# Designing a minibinder for a GspB C-terminal domain

The target, a type II secretion system protein GspB C-terminal domain-containing protein from unclassified Candidatus Rokubacteria: MSTEPPAALGEALSNLKLEALVYSEEAPQRMVFINNQRYLEGQTIEGKVLVEKIIEEGAILSYQGRRFLLPVDQRSRLPAESIGSER

The starting binder, 93 residues long: SLSEKARKVKEQIIEIFEEFGESNENMKEIMKQVLESMIEMFEKEKKKGKKPPKKIELYFRNPKIGKTEKFPIELEQFEEIKDELREYLKKRQ

Computed backbone of the complex, before any changes:
């Protein structure tokens, strides 16, 4: 397979569950807990998904050159109705 | 003994741990790793002679309500309570 289809990317990412996040102004102190494992910025999940940045809204992940946000639970923190674009 | 502010931070942390740990063993383990990581971070910054951050934002997924809860934690209070938190975690293993 020379390319991975978008559906396979979506399935790989949909299996990631952000369970806890520690945010700090100091980048080395940031961490996320995804699928029962701790990750710092710059570490990879299963050797495939890079934890590129940790922000209060979630973890910015990178997979196969594409970036996306794995958010904390949107329904509990944001004016989620405006973000109902989760569609 | 403990300052009033440090006692409140300690109680907040323990309450979060007890709330999730009794009904969700997976979250209990996550909470333990979070607390251990925070203590390690505090001590690492102190060893470097740097002032640790005053506050961190702690976010946990609450499985009972399906929502993530936000807990600001003041690290200035950690020096007073970290040994008690370590002992608390050891007893919960």
């Amino acid at each position: 397979m020379s390319t991975e289809p978008p559906a396979a990317l979506g399935e790989a990412l949909s299996n990631l569950k952000l369970e806890a996040l520690v945010y700090s102004e100091e980048a080395p102190q940031r961490m996320v807990f995804i699928n029962n494992q701790r990750y710092l910025e710059g570490q990879t999940i299963e050797g495939k998904v890079l934890v590129e940045k940790i922000i209060e809204e979630g973890a910015i992940l990178s997979y196969q050159g594409r970036r996306f946000l794995l958010p904390v639970d949107q329904r509990s923190r944001l004016p989620a109705e405006s973000i109902g674009s989760e569609r | 003994s403990l300052s009033e502010k440090a006692r409140k931070v300690k109680e907040q942390i323990i309450e979060i741990f007890e709330e999730f740990g009794e009904s969700n063993e997976n979250m209990k383990e996550i909470m333990k790793q979070v607390l251990e990581s925070m203590i390690e971070m505090f001590e690492k910054e102190k060893k470097k002679g740097k002032k640790p951050p005053k506050k961190i934002e702690l976010y946990f997924r609450n499985p009972k309500i399906g929502k993530t809860e936000k807990f600001p934690i003041e690290l200035e209070q950690f020096e007073e309570i970290k040994d008690e938190l370590r002992e608390y975690l050891k007893k919960r293993q």

The binder's second helix lies across target Met31, Phe33, Asn36 and Arg38. Its first strand pairs with the target strand running from Glu19 to Tyr23, and its second strand meets the target loop around Val72. All structures and outcomes here are computed predictions, and none is a measurement.

Each design is made from, and compared with, the best so far, called the working design.

## The paired strands and their neighbours

Problem: Binder Lys67, on the second strand, rests against target Ser76. What does reversing its charge with K67E do?

Solution: Predicted binding is essentially unchanged, and the starting sequence remains the working design. Glu67 only grazes target Asp73, suggesting that the lysine's contact contributes little.

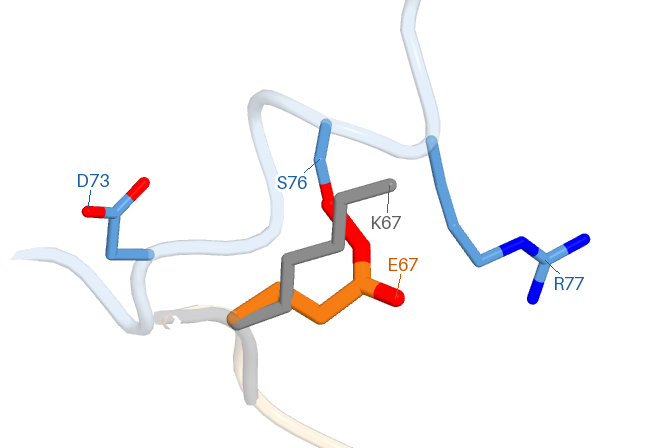
K67E near target Asp73, Ser76 and Arg77, with the old side chain gray, the new one orange and target residues blue. Dashes in these pictures mark polar contacts in a single prediction; the text follows the consensus of the predictions, so the two can differ.

Problem: Binder Phe60, on the first strand, packs against target Ala20. How does F60H fare?

Solution: Predicted binding is weaker. His60 makes only glancing contact with target Glu19 and Ala20, and binder Glu57 stops packing against target Tyr23. A polar ring is probably a poor partner for alanine's methyl group.

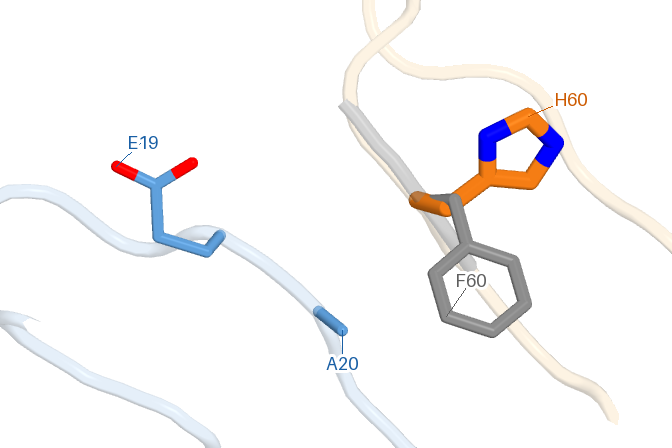
F60H beside target Glu19 and Ala20.

Problem: Binder Asn26 hydrogen-bonds to target Asn36. Binder Gln33 brushes target Phe33 and Asn36, while binder Ile56 brushes target Val22, Tyr23 and Ser24. What follows from N26Q, Q33R and I56D together?

Solution: The modelled interface deteriorates. Arg33 packs against target Phe33 and hydrogen-bonds to target Asn36, and Asp56 meets target Tyr23 and bonds to target Ser24. However, Gln26 loses its hydrogen bond and binder Glu57 its packing. The new polar contacts may not repay the cost of shedding water, though no single substitution can be blamed.

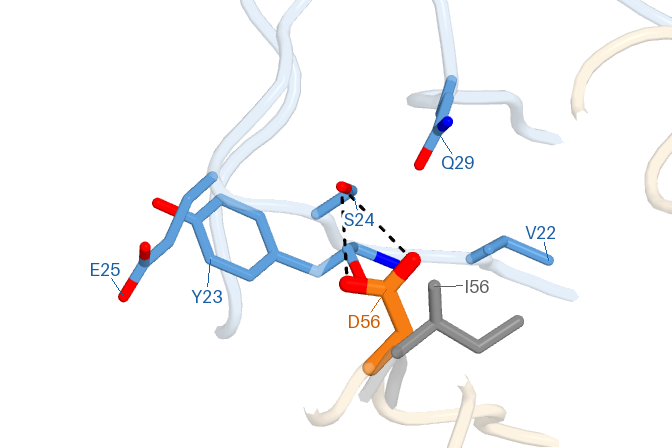
I56D among target Val22, Tyr23, Ser24, Glu25 and Gln29.

Problem: Binder Leu58, on the first strand, lightly touches target Leu21 and Val22. What is the effect of L58Y?

Solution: Predicted binding is much weaker. Tyr58 packs against target Val22, but binder Glu57 loses its packing with target Tyr23. The bulky ring may disturb how the strand sits.

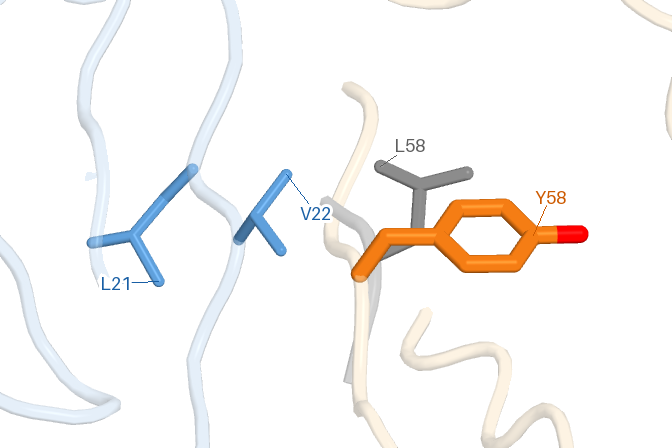
L58Y beside target Leu21 and Val22.

Problem: Binder Ile30 packs against target Phe33 and Asn36, and binder Pro53 against target Gln29. Binder Arg61 packs and pairs backbones with target Glu19. How does a design with I30A, P53Q and R61K compare?

Solution: The modelled interaction gets far weaker. Ala30 has no lasting target contact, Gln53 meets target Glu26 instead, and Lys61 trades its pairing for a hydrogen bond to the backbone of target Gln74. Lost hydrophobic cover over target Phe33 is one plausible cause among several.

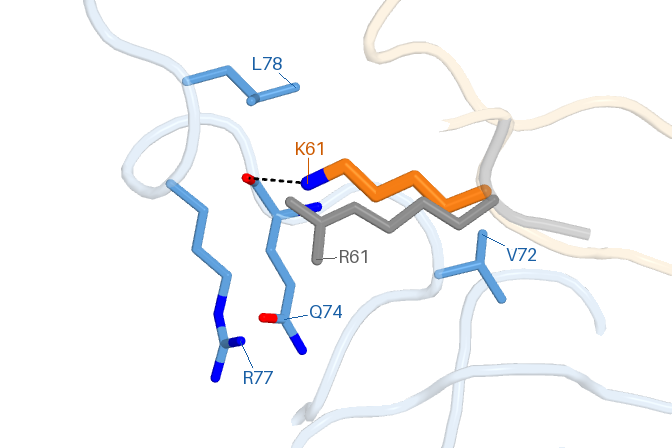
R61K near target Val72, Gln74, Arg77 and Leu78, with the old binder superimposed on the new pose.

Problem: Binder Ile56 and Leu58 skim the target strand around Val22. Binder Thr68 packs against target Val72 and makes a backbone hydrogen bond to target Asp73. What do I56E, L58F and T68R do?

Solution: The modelled interface deteriorates sharply. Glu56 and Phe58 touch the target only lightly. Arg68 stays against target Val72 but now bonds to the backbone of target Glu56. Another ring at binder position 58 is suspect, given L58Y, but is not isolated here.

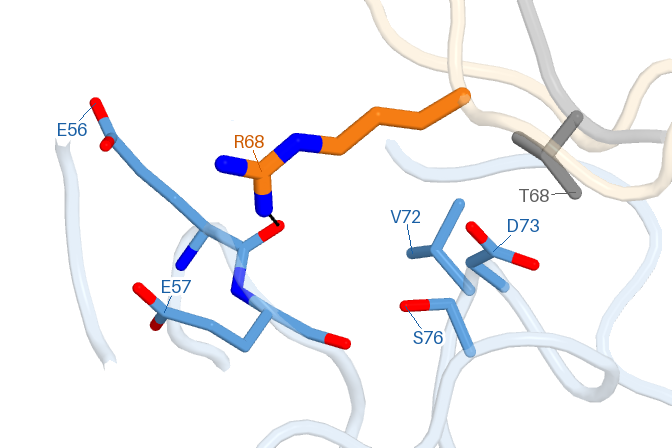
T68R among target Glu56, Glu57, Val72, Asp73 and Ser76.

Problem: Binder Tyr59 packs and pairs backbones with target Leu21. Binder Leu58 skims target Leu21 and Val22, and binder Lys67 meets target Ser76. What happens with L58K, Y59L and K67R?

Solution: Predicted binding is greatly reduced. Leu59 loses the backbone pairing, Lys58 remains in faint contact, and Arg67 finds no stable partner. Changing adjacent strand residues probably loosens the sheet shared by the two proteins.

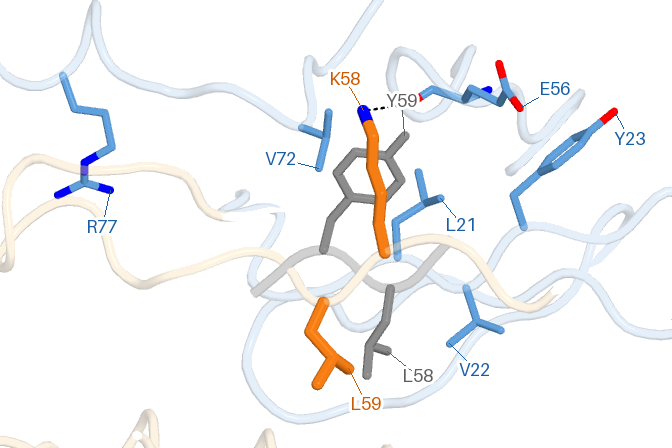
Y59L and L58K with target Leu21, Val22, Tyr23, Glu56, Val72 and Arg77.

Problem: Binder Tyr59 meets target Leu21 through both side chain and backbone. How does Y59W alone fare?

Solution: It is expected to hurt. Trp59 keeps both interactions and adds packing with target Val72, so the contacts do not explain the result. Tyrosine's shape or hydroxyl may suit this spot better.

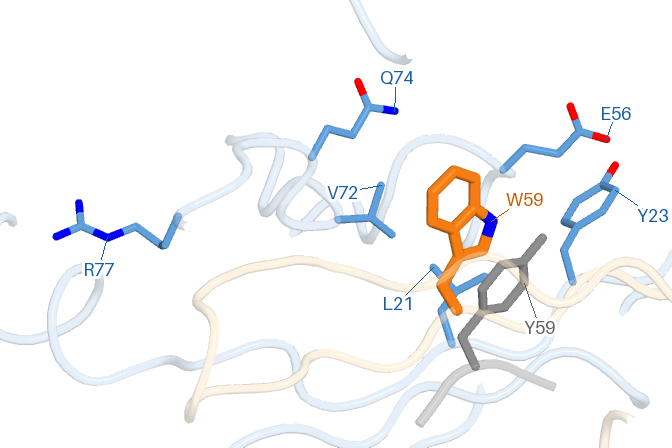
Y59W among target Leu21, Tyr23, Glu56, Val72, Gln74 and Arg77.

## The helix over target Phe33

Problem: Binder Ile30 lies against target Phe33 and Asn36. What does I30K do?

Solution: Predicted binding is weaker. Lys30 forms a salt bridge with target Glu19 but gives up the isoleucine's packing, and binder Ser37 loses its hydrogen bond to target Arg38. An exposed charge pair seems a poor exchange for covering an aromatic ring.

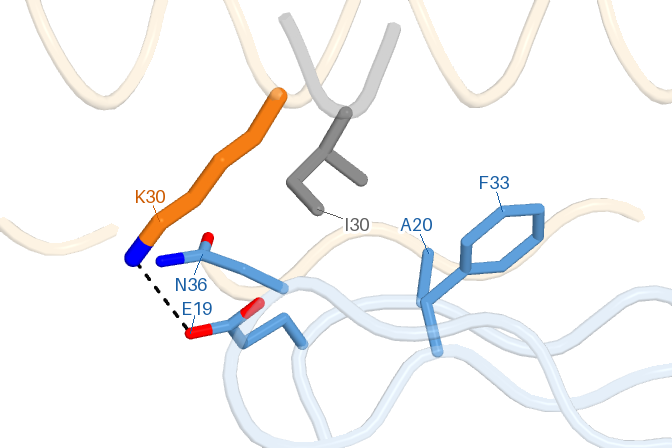
I30K near target Glu19, Ala20, Phe33 and Asn36.

Problem: Binder Gln33, a helical turn further on, makes marginal contact with target Phe33 and Asn36. What does Q33M do?

Solution: The modelled interface improves, and this becomes the working design. Met33 packs against target Phe33, Asn36 and Gln37. Its flexible, nonpolar side chain probably extends the hydrophobic patch formed by binder Ile30 and Val34.

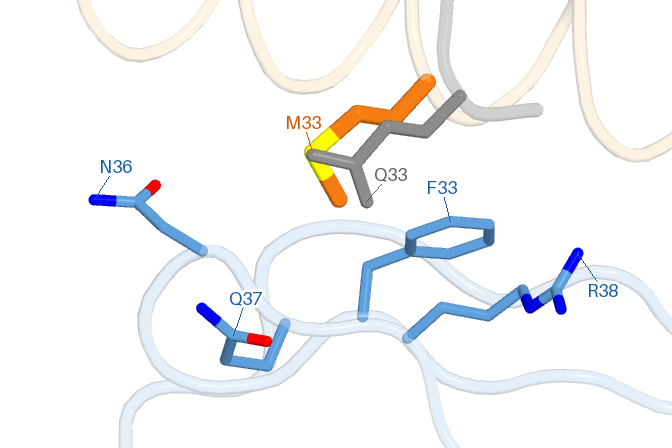
Q33M with target Phe33, Asn36, Gln37 and Arg38.

## Where strand, helix and loop meet the target

Problem: In the working design, binder Phe60 still sits against target Ala20. How does F60L compare?

Solution: Predicted binding is stronger, so Leu60 joins Met33 in the working design. The partner is still target Ala20, leaving the gain unexplained by new contacts. Leucine may fit the space more easily while staying hydrophobic, unlike histidine.

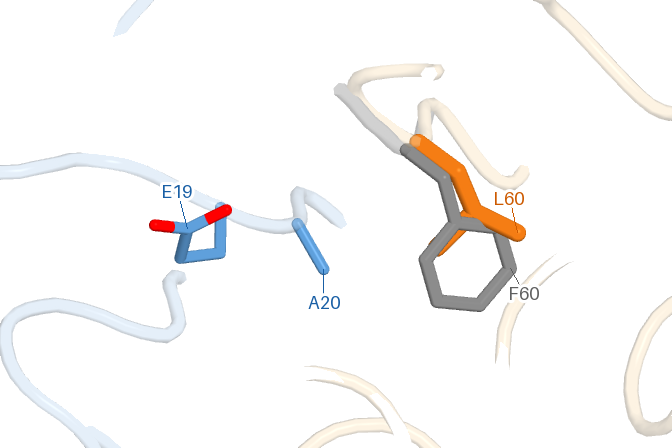
F60L beside target Glu19 and Ala20.

Problem: Binder Glu57 pairs backbones with target Tyr23 and lies near the similarly charged target Glu56. What is the effect of E57I?

Solution: Predicted binding is about the same, and Glu57 stays. Ile57 preserves the pairing and removes the like charge. The backbone apparently matters more here than the side chain.

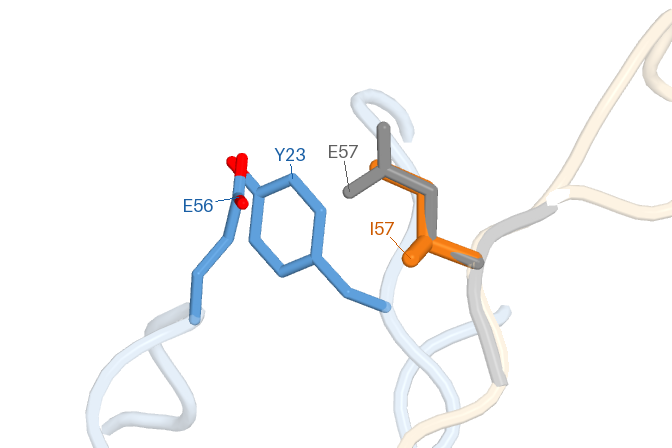
E57I near target Tyr23 and Glu56.

Problem: Binder Asn26 hydrogen-bonds to target Asn36, binder Met33 packs against target Phe33 and Asn36, and binder Thr68 packs and bonds with target Val72. What comes of N26Q, M33Q and T68L?

Solution: The modelled interaction holds roughly level, so the working design stands. Gln26 replaces its hydrogen bond with packing, and Gln33 keeps only target Phe33. Leu68 pairs backbones with target Val72 and packs against it, as well as target Leu18 and Ala20. These gains may offset giving up the methionine, but their separate effects are unknown.

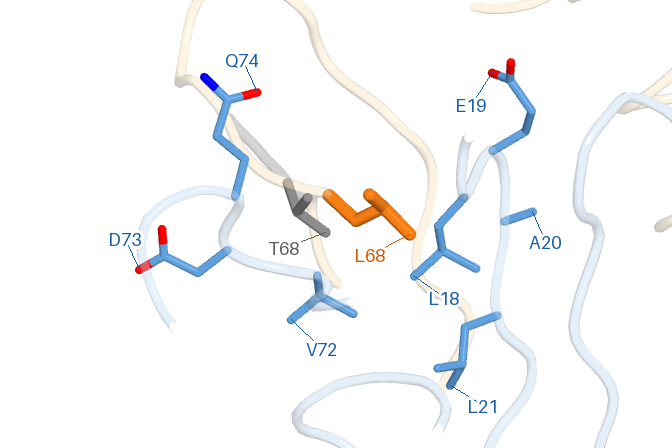
T68L with target Leu18 through Leu21 and Val72 through Gln74.

Problem: Binder Ser37 packs against target Met31 and hydrogen-bonds to target Arg38. Binder Glu45 grazes target Gln29, and binder Leu60 rests on target Ala20. How does a design with S37N, E45T and L60V fare?

Solution: Predicted binding is effectively unchanged, and none is kept. Asn37 retains the serine's contacts and adds packing with target Phe33 and Arg38, while Thr45 stays peripheral. Val60 draws back from target Ala20, and binder Glu40 loses its salt bridge to target Arg38. Gains and losses may cancel.

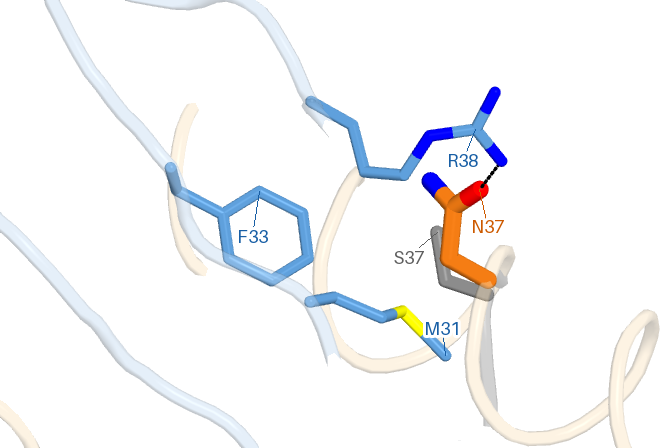
S37N among target Met31, Phe33 and Arg38.

Problem: Binder Glu45 grazes target Gln29, and binder Ile56 now packs against target Val22. Binder Arg61 pairs backbones with target Glu19 and leans on target Gln74. What do E45L, I56L and R61G do?

Solution: The modelled interaction gets stronger, and all three enter the working design. Leu45 and Leu56 keep their predecessors' contacts, while Gly61 loses the pairing and only skims target Val72, Asp73 and Gln74. Elsewhere, binder Ile30 gains packing with target Phe33, binder Tyr59 with target Tyr23, and binder Thr68 bonds to target Gln74. The interface may settle better overall, though credit cannot be divided.

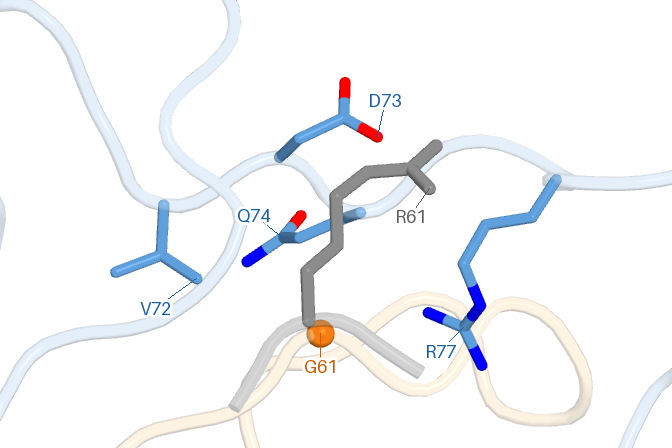
R61G near target Val72, Asp73, Gln74 and Arg77, with the old binder superimposed on the new pose.

Problem: Binder Ser37 contacts target Met31 and Arg38, and binder Pro53 meets target Gln29. Binder Tyr59 packs against target Leu21, Tyr23 and Glu56, hydrogen-bonding to the glutamate. What follows from S37M, P53L and Y59R?

Solution: Predicted binding is reduced. Arg59 keeps its backbone pairing and forms a salt bridge with target Glu56, but leaves target Tyr23. Leu53 has no persistent contact. Met37 packs more widely, yet target Arg38 loses both its hydrogen bond from this position and its salt bridge with binder Glu40. Any of these losses could outweigh the new charge pair.

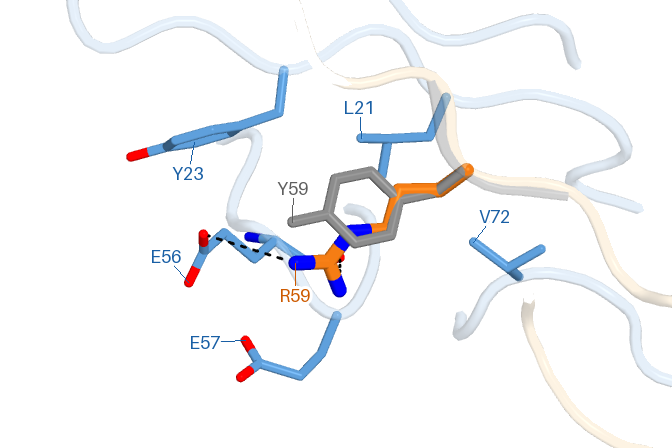
Y59R among target Leu21, Tyr23, Glu56, Glu57 and Val72.

Problem: Binder Leu58 still makes only light contact with target Leu21 and Val22. What does L58S do?

Solution: The modelled interface deteriorates severely, and the working design stands. Ser58 packs against target Val22, but the pose shifts. Binder Ile30 loses target Phe33, and binder Tyr59 loses its packing with target Tyr23 and its bond to target Glu56. Since larger, smaller and charged replacements all appear in much poorer designs, leucine probably supports the binder's own fold or strand position.

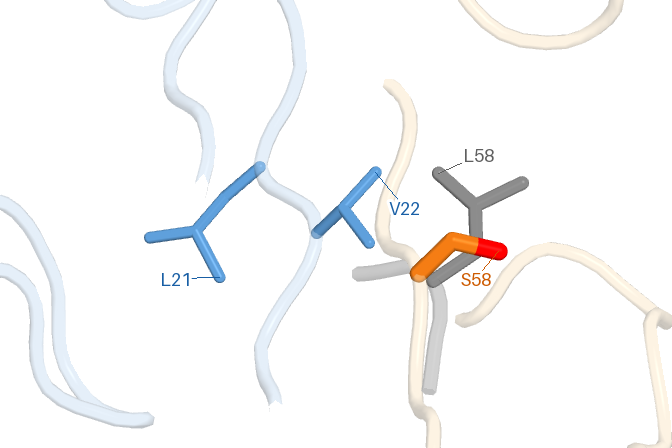
L58S beside target Leu21 and Val22.

## The whole interface

The best design overall carries Q33M, E45L, I56L, F60L and R61G: SLSEKARKVKEQIIEIFEEFGESNENMKEIMKMVLESMIEMFEKLKKKGKKPPKKLELYLGNPKIGKTEKFPIELEQFEEIKDELREYLKKRQ

Its predicted binding is far stronger than the starting design's, and its interface is modelled with confidence.

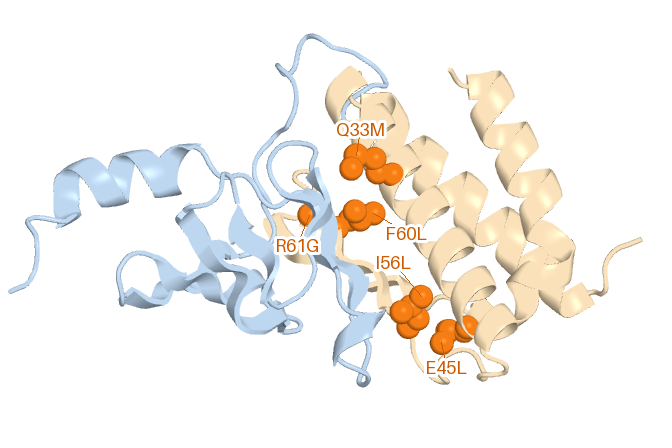
The final complex, with the target pale blue, the binder pale orange and side chains that differ from the start as orange spheres.

The predictions favor a binder strand that pairs with target Leu21 and Tyr23. Along it they favor leucine at binder position 58, tyrosine at 59 to reach target Leu21, Tyr23 and Glu56, and leucine at 60 against target Ala20. On the helix, they favor nonpolar Ile30, Val34 and Met33 covering target Phe33. The best design also keeps polar partners around that patch, with binder Asn26 bonding to target Asn36 and binder Ser37 and Glu40 engaging target Arg38.

Binder positions 57 and 67 tolerate the single substitutions tried. The predictions disfavor replacing binder Leu58, enlarging Tyr59 to tryptophan, placing histidine at 60, and trading Ile30's hydrophobic packing for a salt bridge.